A glutamine in a loop of YjcF, a putative bacterial N-acetyltransferase, stands out at the site examined here: three side chains from one antibody loop converge on it. The rest of the site includes a neighboring helical surface that mixes charged and nonpolar residues. The binder is an antibody Fv, numbered sequentially along each chain. All structures and all effects on binding come from calculation, not experiment.

Target: MTSRVVSEVEHGSPLYRECVALRLAVLRTPLGLSFTEDELQRESASLHLVCHDGQNLVGCLVLVPLADGEIKMRQVAVAPETQGRGIGRSLVDASETLARHRGFTLMTLHARTTAVPFYERLGYETVGDEFEEVTVPHRAMQKRL

Starting Fv: VH: QVQLQESGPGLVKPSETLSLTCTVSGFSVAINVWHWVRQAPGKGLEWLGVIYFAELTDYNTPFTSRLTISVDTSKNQFSLKLSSVTAADTAVYYCARSFDGYLAHWGQGTLVTVSS VL: EIVLTQSPDFQSVTPKEKVTITCRASQSVTKYLHWYQQKPDQSPKLLIKHASTLVSGIPSRFSGSGSGTDFTLTINSLEAEDAATYYCQQSDSYPYTFGQGTKLEIK

This is the structural model for those sequences.
Amino acid sequence: MTSRVVSEVEHGSPLYRECVALRLAVLRTPLGLSFTEDELQRESASLHLVCHDGQNLVGCLVLVPLADGEIKMRQVAVAPETQGRGIGRSLVDASETLARHRGFTLMTLHARTTAVPFYERLGYETVGDEFEEVTVPHRAMQKRL
Amino acid sequence: QVQLQESGPGLVKPSETLSLTCTVSGFSVAINVWHWVRQAPGKGLEWLGVIYFAELTDYNTPFTSRLTISVDTSKNQFSLKLSSVTAADTAVYYCARSFDGYLAHWGQGTLVTVSS
Amino acid sequence: EIVLTQSPDFQSVTPKEKVTITCRASQSVTKYLHWYQQKPDQSPKLLIKHASTLVSGIPSRFSGSGSGTDFTLTINSLEAEDAATYYCQQSDSYPYTFGQGTKLEIK
């Protein structure tokens, strides 16, 4: 039996380091990019969520609190062999629940253009025009919480 | 169920490269965290290094110039190469998988003897 | 690097007695300290993760406690099959390190 859990992860923990490795493999290495030490240290102020299936880490993301009740979802990564199994939805749903409990009213994100339909199905709407970020086309998206 | 099995030559000559492979079954080598640990005869456990998600590595300080850990996703394997070996590198070598810092799954271990 | 010092190095113990093994870290590892059992010619087996969480399938006579720098593995009512070498391991930071080991023998 498979048990899927989304939980919060402490920055700097062994599990956080595993999440960084997943984000690298999914988001940066295919583009020939990596993370700097400074980028990772600055995430100490962010909220980190992980999805695991038993002892297999299958997804993660980063939430960045901003001003005026806004929180930005970043670095959504799902293990390729497990895509299509609702892990991304589980992560987003848990993020919204956490954000509401913490008093945030607006979730924002930059979606790769190919991921826009996924977020639209979850109630996000596009804001503004397509732009390039980390060498890939993106759209800004948001959802009132 | 994750299972790990080490393989490679049991005898390596001094100054040559020790090369081992860990074959993984039960889950993908590309999405987990994989370690090499060794144990010299009659001695304690020594952590050698880690590779995450086929990409990020970290090596124990004495080995940074001699150790390479790599992944072959097509064969679902990860490997150890330790160059310029001496008799001090004689040990049982274990591959292992971690989650949240603990080493939950271990291979059975393979003895490598460095001798002329 | 974080040095883990176990105590004692060796202990000969009568069955049914309580056994305490300690692990002291050279700096805080918070709760990222784990315990393993290794019998001759076998791979290490995880007993306790994150200082005090008993791994599924491990007998309840094993328990762990501590945080920061001082950790204890307890075997309550020793059984003959518990004769083995025990290691602590920290995962607070790389490199991961192990204690030097504690060998338990049955009298």

Each mutant is compared with the parent sequence, meaning the best design up to that point. Only mutants with a predicted gain are carried forward.

## Heavy Glu55Thr and light Thr30Lys

Heavy Glu55, in CDR-H2, lies against target Thr29 and hydrogen-bonds to it, while light Thr30, in CDR-L1, has no stable contact. The double mutant shows a predicted gain and becomes the parent sequence. Heavy Thr55 only grazes target Ala25, light Lys30 finds no steady partner, and heavy Phe99 loses contact with target Leu15. These contacts do not explain the gain, although both mutations make the binder more positive, which may suit a site with several glutamates.

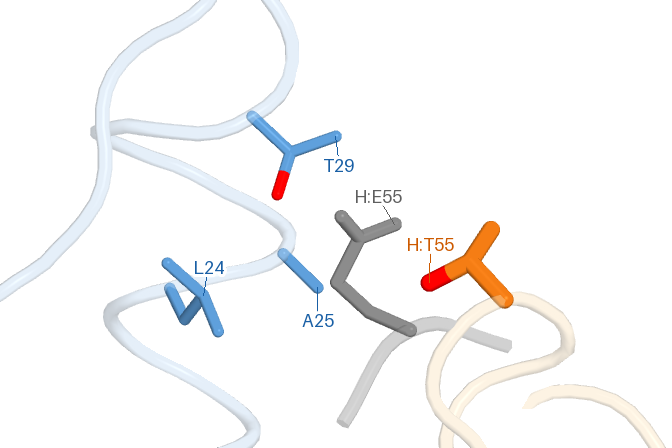
Heavy Glu55Thr, with the old side chain in gray, the new one in orange, and target Leu24, Ala25 and Thr29 in blue. In every panel, a dashed line is a polar contact in that particular model; the text counts only contacts that most of the models share.

## Heavy Val33Ile and light Tyr32His

Heavy Val33, in CDR-H1, rests on target Glu18. Light Tyr32 hydrogen-bonds to target Glu10 and covers target Ser13 and Pro14. With both replaced, predicted binding is weaker. The isoleucine still meets Glu18, but the shorter histidine holds none of the tyrosine's contacts, and the binder shifts. Losing the tyrosine is a plausible cause, though the isoleucine may contribute.

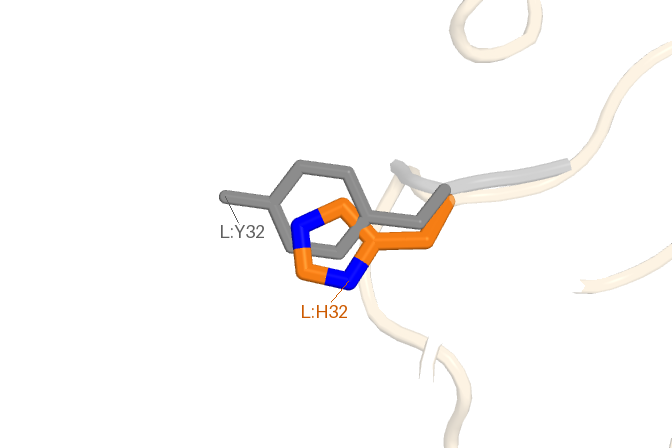
Light Tyr32His, with the old binder laid onto the new pose.

## Heavy Arg97His and Asp100Leu

Both positions lie in CDR-H3. Heavy Arg97 hydrogen-bonds to the backbone of target Gln55, and heavy Asp100 bonds to the backbone of target Leu15 and, through its own backbone, to target Glu18. Predicted binding is essentially unchanged. The histidine only brushes Gln55, while the leucine settles against target His52 and CDR-H2 gains contacts along the helix. New packing may offset the lost hydrogen bonds.

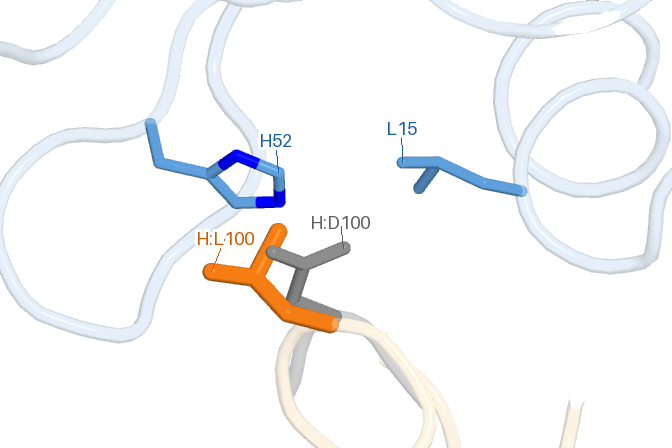
Heavy Asp100Leu near target Leu15 and His52, with the old binder laid onto the new pose.

## Heavy Phe99Arg and light Tyr32Thr

This mutant replaces two aromatic rings: heavy Phe99, which lies on target His52 and Gln55, and light Tyr32, which meets target Glu10, Ser13 and Pro14. The result is a large predicted loss. No reliable bound structure emerges, so the new contacts are unknown. Removing flat packing surfaces from both chains probably costs too much, but neither mutation can be singled out.

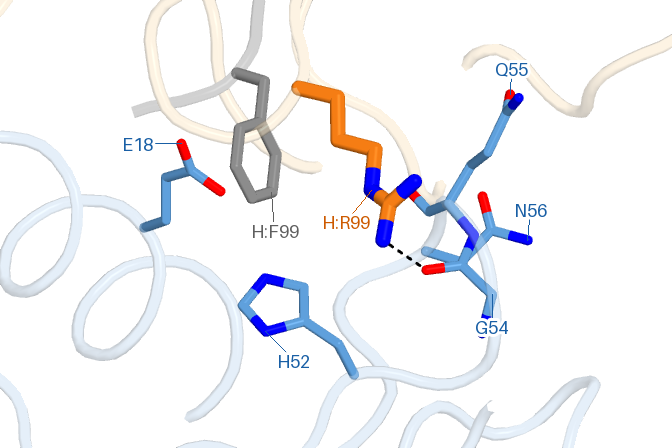
Heavy Phe99Arg with target Glu18, His52, Gln55 and Asn56.

## Light Thr53Glu

Light Thr53, in CDR-L2, has no regular contact with the target. The calculation rates glutamate about equally. The new side chain also stays clear of the target, which probably explains why its charge matters little.

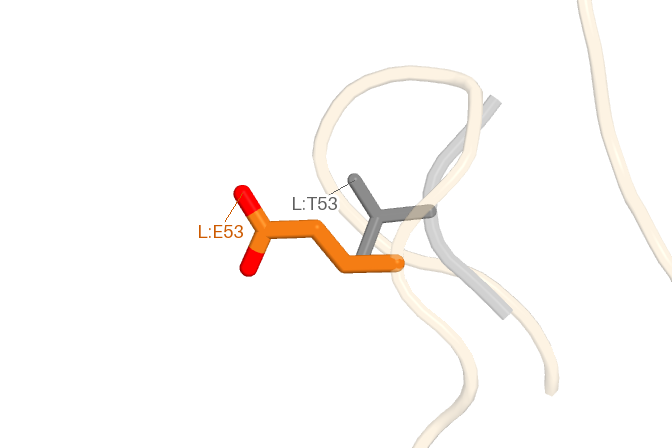
Light Thr53Glu, with no target residue near enough to draw.

## Heavy Val33Ile and Thr55Glu

Heavy Val33, against target Glu18, again becomes isoleucine, and heavy Thr55, at the edge of target Ala25, returns to glutamate. The mutant is expected to be a weaker binder. The isoleucine keeps the Glu18 contact, and the glutamate skims target Thr29 without its earlier hydrogen bond. Crowding at position 33 or the restored negative charge could be responsible. Both readings fit the earlier mutants.

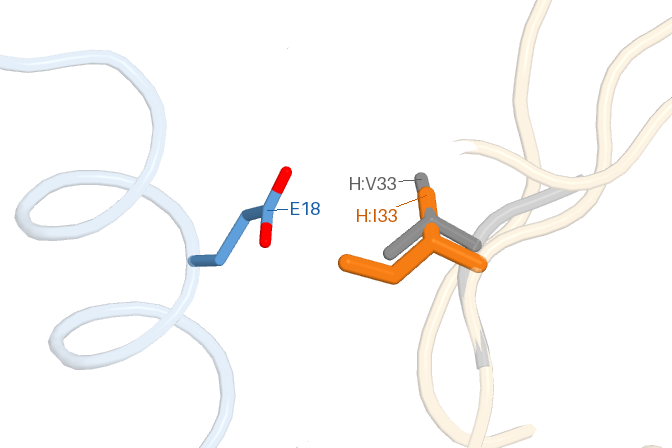
Heavy Val33Ile beside target Glu18.

## Heavy Ser98Leu and light Lys30His

Heavy Ser98, in CDR-H3, makes marginal contact with target Glu18, and light Lys30 has no steady partner in this parent sequence. The pair of mutations is strongly disfavored by the calculation. The binder cannot be placed with confidence. Leucine may be too bulky for a position within the central binding loop, although an effect of the histidine cannot be excluded.

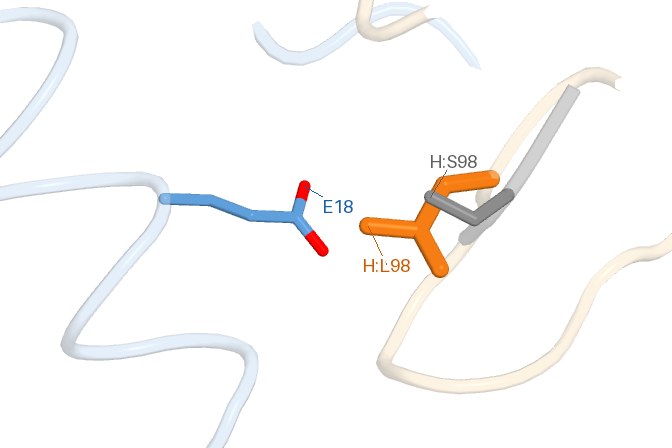
Heavy Ser98Leu beside target Glu18.

## Heavy Ala104Asp

Heavy Ala104 sits near the end of CDR-H3, with no stable target contact. With aspartate there, predicted binding is stronger, and the mutation joins the parent sequence. The aspartate only grazes target Gln55, but heavy Phe99 regains target Leu15 and heavy Tyr102 hydrogen-bonds to Gln55. The benefit may therefore be indirect, with the aspartate helping to position the loop.

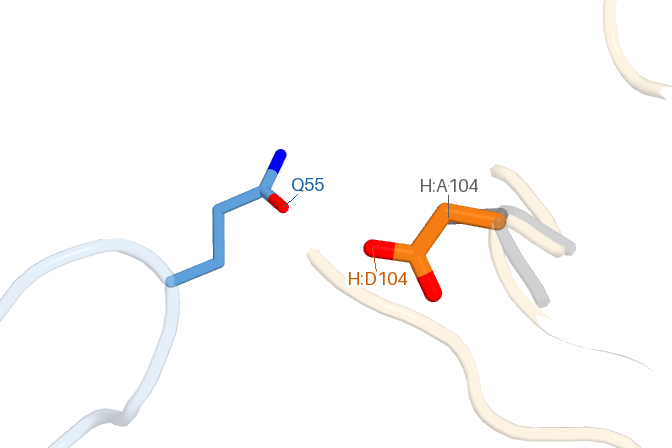
Heavy Ala104Asp near target Gln55.

## Light Lys31Gln

Light Lys31, in CDR-L1, makes no persistent contact with the target. Replacing it with glutamine brings a predicted loss. The glutamine lightly touches target Glu10, and heavy Tyr102 loses its bond to target Gln55. The lysine may attract Glu10 from a distance, since opposite charges need not touch to interact.

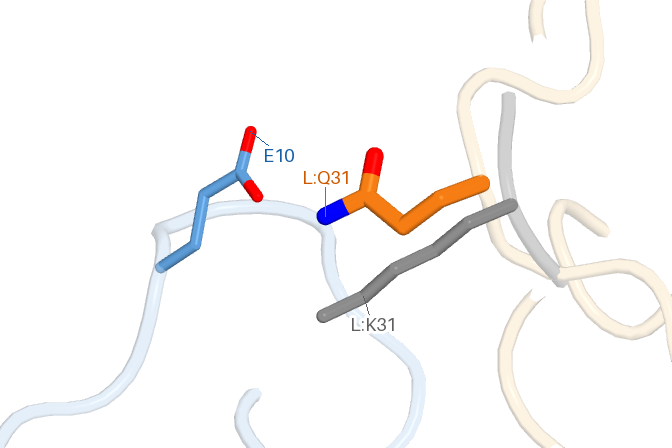
Light Lys31Gln near target Glu10.

## Light Val55Glu

Light Val55 is another CDR-L2 residue without a steady target partner. Glutamate produces no clear change in predicted binding. It forms no contact either, suggesting, as at light position 53, that this stretch lies outside the working interface.

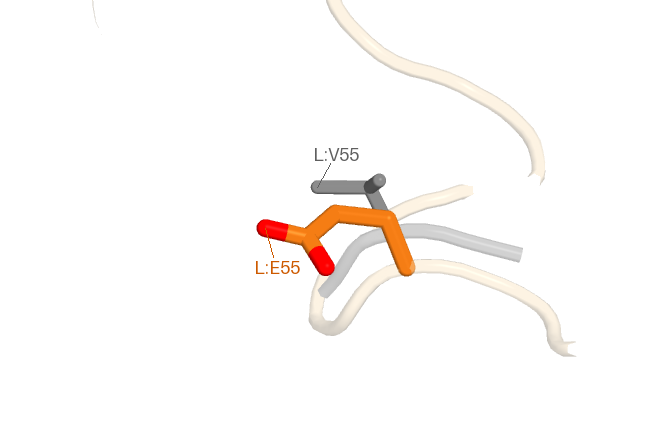
Light Val55Glu, with no target residue near enough to draw.

## Heavy Phe53Val

Heavy Phe53, in CDR-H2, covers Ala21 and Leu22 on the target helix. The valine mutant is disfavored by the calculation. Valine touches target Ala21 and Ala25 but misses Leu22, and neighboring heavy Tyr52 loses contact with target Glu18. This nonpolar patch appears to need reach as well as hydrophobicity, which a short branched side chain cannot supply.

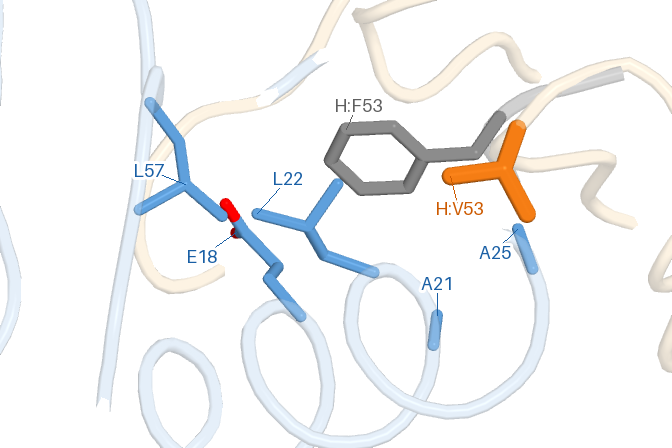
Heavy Phe53Val among target Glu18, Ala21, Leu22, Ala25 and Leu57.

## Heavy Ile31Phe and Phe99Gln

Heavy Ile31, in CDR-H1, contacts target Ala79 and Glu81, while heavy Phe99 spans target Leu15, His52 and Gln55. Predicted binding is weaker for the double mutant. The new phenylalanine keeps the isoleucine's partners, whereas the glutamine only skims target Glu18 and Gln55. Lost ring packing at position 99 is the likelier cause, though the mutations are not tested separately.

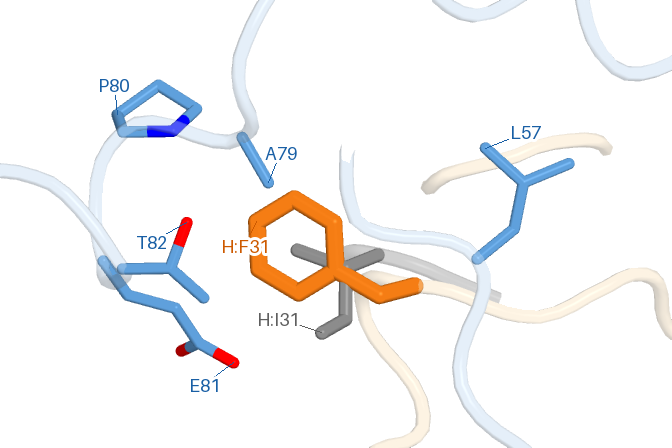
Heavy Ile31Phe with target Leu57, Ala79, Pro80, Glu81 and Thr82.

## Heavy Phe99Asp and Asp100Glu

Heavy Phe99 and Asp100 both lie against target Leu15. The ring also reaches target His52 and Gln55, and the aspartate bonds to the Leu15 backbone. This mutant is expected to be a much weaker binder. It yields no dependable model of the complex. Trading the ring for a carboxylate plausibly removes packing and puts extra negative charge near target Glu18, while the longer glutamate may fit the backbone bond poorly.

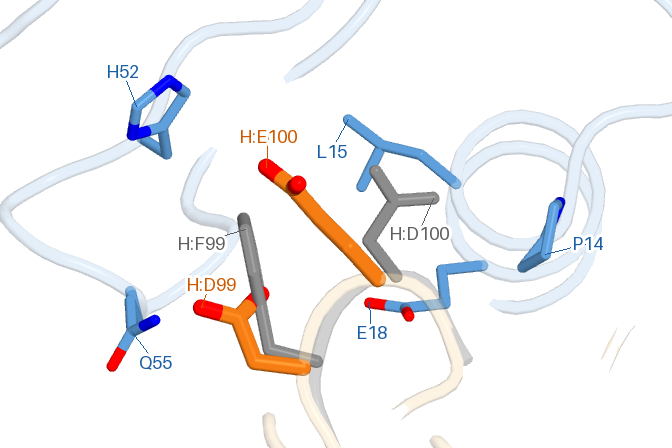
Heavy Phe99Asp and Asp100Glu, laid onto the earlier design's pose, with target Pro14, Leu15, Glu18, His52 and Gln55.

## Light Ser91Lys

Light Ser91, in CDR-L3, hydrogen-bonds through its backbone to target Arg17. Lysine causes a large predicted loss. The bond disappears, and the lysine's positive charge sits close to that of the arginine. Repulsion is the likely reason: even where the backbone makes the contact, the side chain has to suit its surroundings.

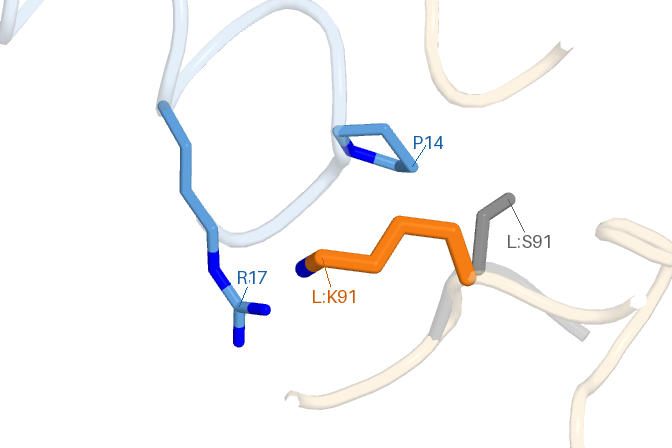
Light Ser91Lys beside target Pro14 and Arg17.

## Heavy Leu56Arg

Heavy Leu56, in CDR-H2, leans on target Ala21. With arginine in its place, predicted binding stays about level. The arginine has no stable partner, and heavy Tyr52 loses contact with target Glu18. The leucine's contribution therefore seems small, and the same Tyr52 change is unlikely by itself to explain the Phe53Val result.

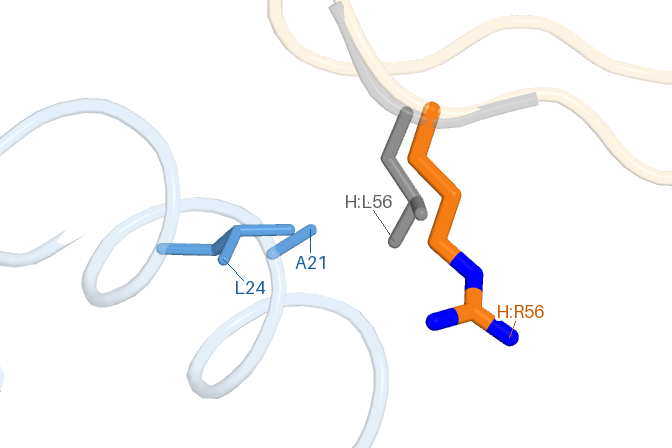
Heavy Leu56Arg near target Ala21 and Leu24.

## Light Tyr94Leu

Light Tyr94, in CDR-L3, makes only glancing contact with target Arg17. Leucine is favored by the calculation and enters the parent sequence. It touches Arg17 just as lightly, so the contacts offer no explanation for the gain.

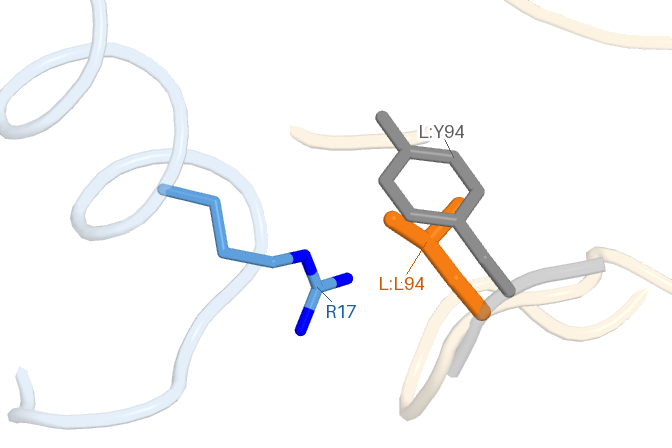
Light Tyr94Leu beside target Arg17.

## Heavy Arg97Gln

In this parent sequence, heavy Arg97 lies along target Gln55 and hydrogen-bonds to its backbone and to target Asn56. The glutamine mutant shows a predicted loss. It keeps the Asn56 bond but gives up Gln55, suggesting that arginine's length or charge helps here. Histidine also largely gives up Gln55 with no net predicted cost, but it does so in an earlier parent sequence and alongside Asp100Leu, which may compensate.

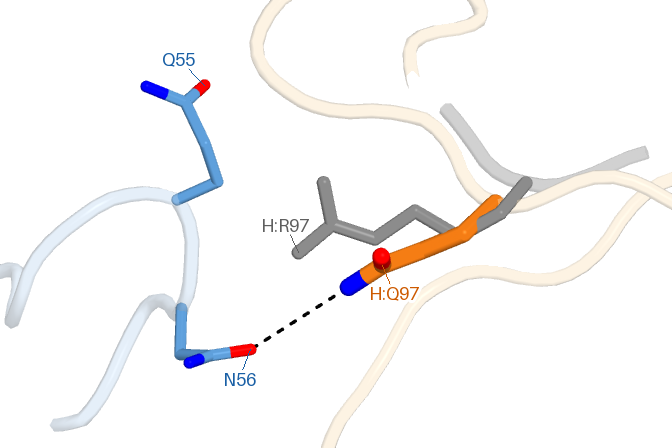
Heavy Arg97Gln with target Gln55 and Asn56.

## The resulting design and its interface

The best design overall is the light Tyr94Leu mutant, which also carries light Thr30Lys, heavy Glu55Thr and heavy Ala104Asp.

Final Fv: VH: QVQLQESGPGLVKPSETLSLTCTVSGFSVAINVWHWVRQAPGKGLEWLGVIYFATLTDYNTPFTSRLTISVDTSKNQFSLKLSSVTAADTAVYYCARSFDGYLDHWGQGTLVTVSS VL: EIVLTQSPDFQSVTPKEKVTITCRASQSVKKYLHWYQQKPDQSPKLLIKHASTLVSGIPSRFSGSGSGTDFTLTINSLEAEDAATYYCQQSDSLPYTFGQGTKLEIK

It is expected to be a much stronger binder than the starting Fv, and its interface is modelled with moderate confidence. In this model light Lys30 forms a salt bridge with target Glu10, a contact not seen when the lysine is first introduced.

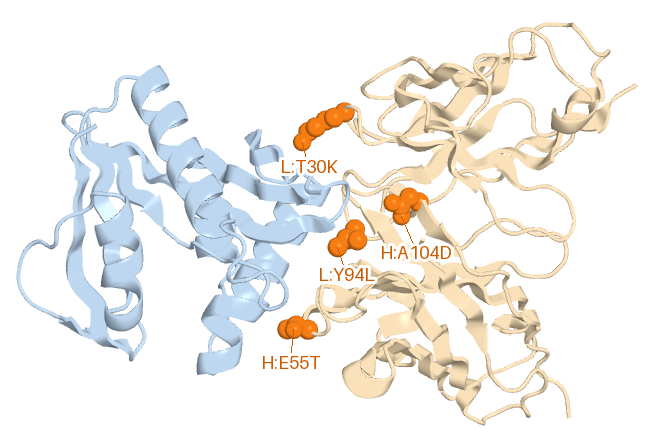
The final complex, with the target in pale blue, the binder in pale orange and the side chains that differ from the start as orange spheres.

Against this target, the predictions favor an interface built on aromatic side chains. Heavy Phe53 covers the nonpolar patch at target Ala21 and Leu22, heavy Phe99 spans target Leu15, His52 and Gln55, and light Tyr32 meets target Glu10, Ser13 and Pro14. Of these, only Phe53 is tested alone. The favored polar contacts come from a long, basic heavy Arg97 at target Gln55 and Asn56, and from the backbones of light Ser91 and Asp92 at target Arg17.

At the margins, the predictions favor lysines in CDR-L1 near target Glu10, aspartate at heavy 104, leucine at light 94 and, less certainly, threonine at heavy 55. Light 53 and 55 tolerate glutamate, and heavy 56 tolerates arginine. The calculations argue against a positive charge beside target Arg17, a short side chain at heavy 53 and, on the evidence of double mutants, added bulk at heavy 33 or 98 and polar replacements for heavy Phe99 or light Tyr32.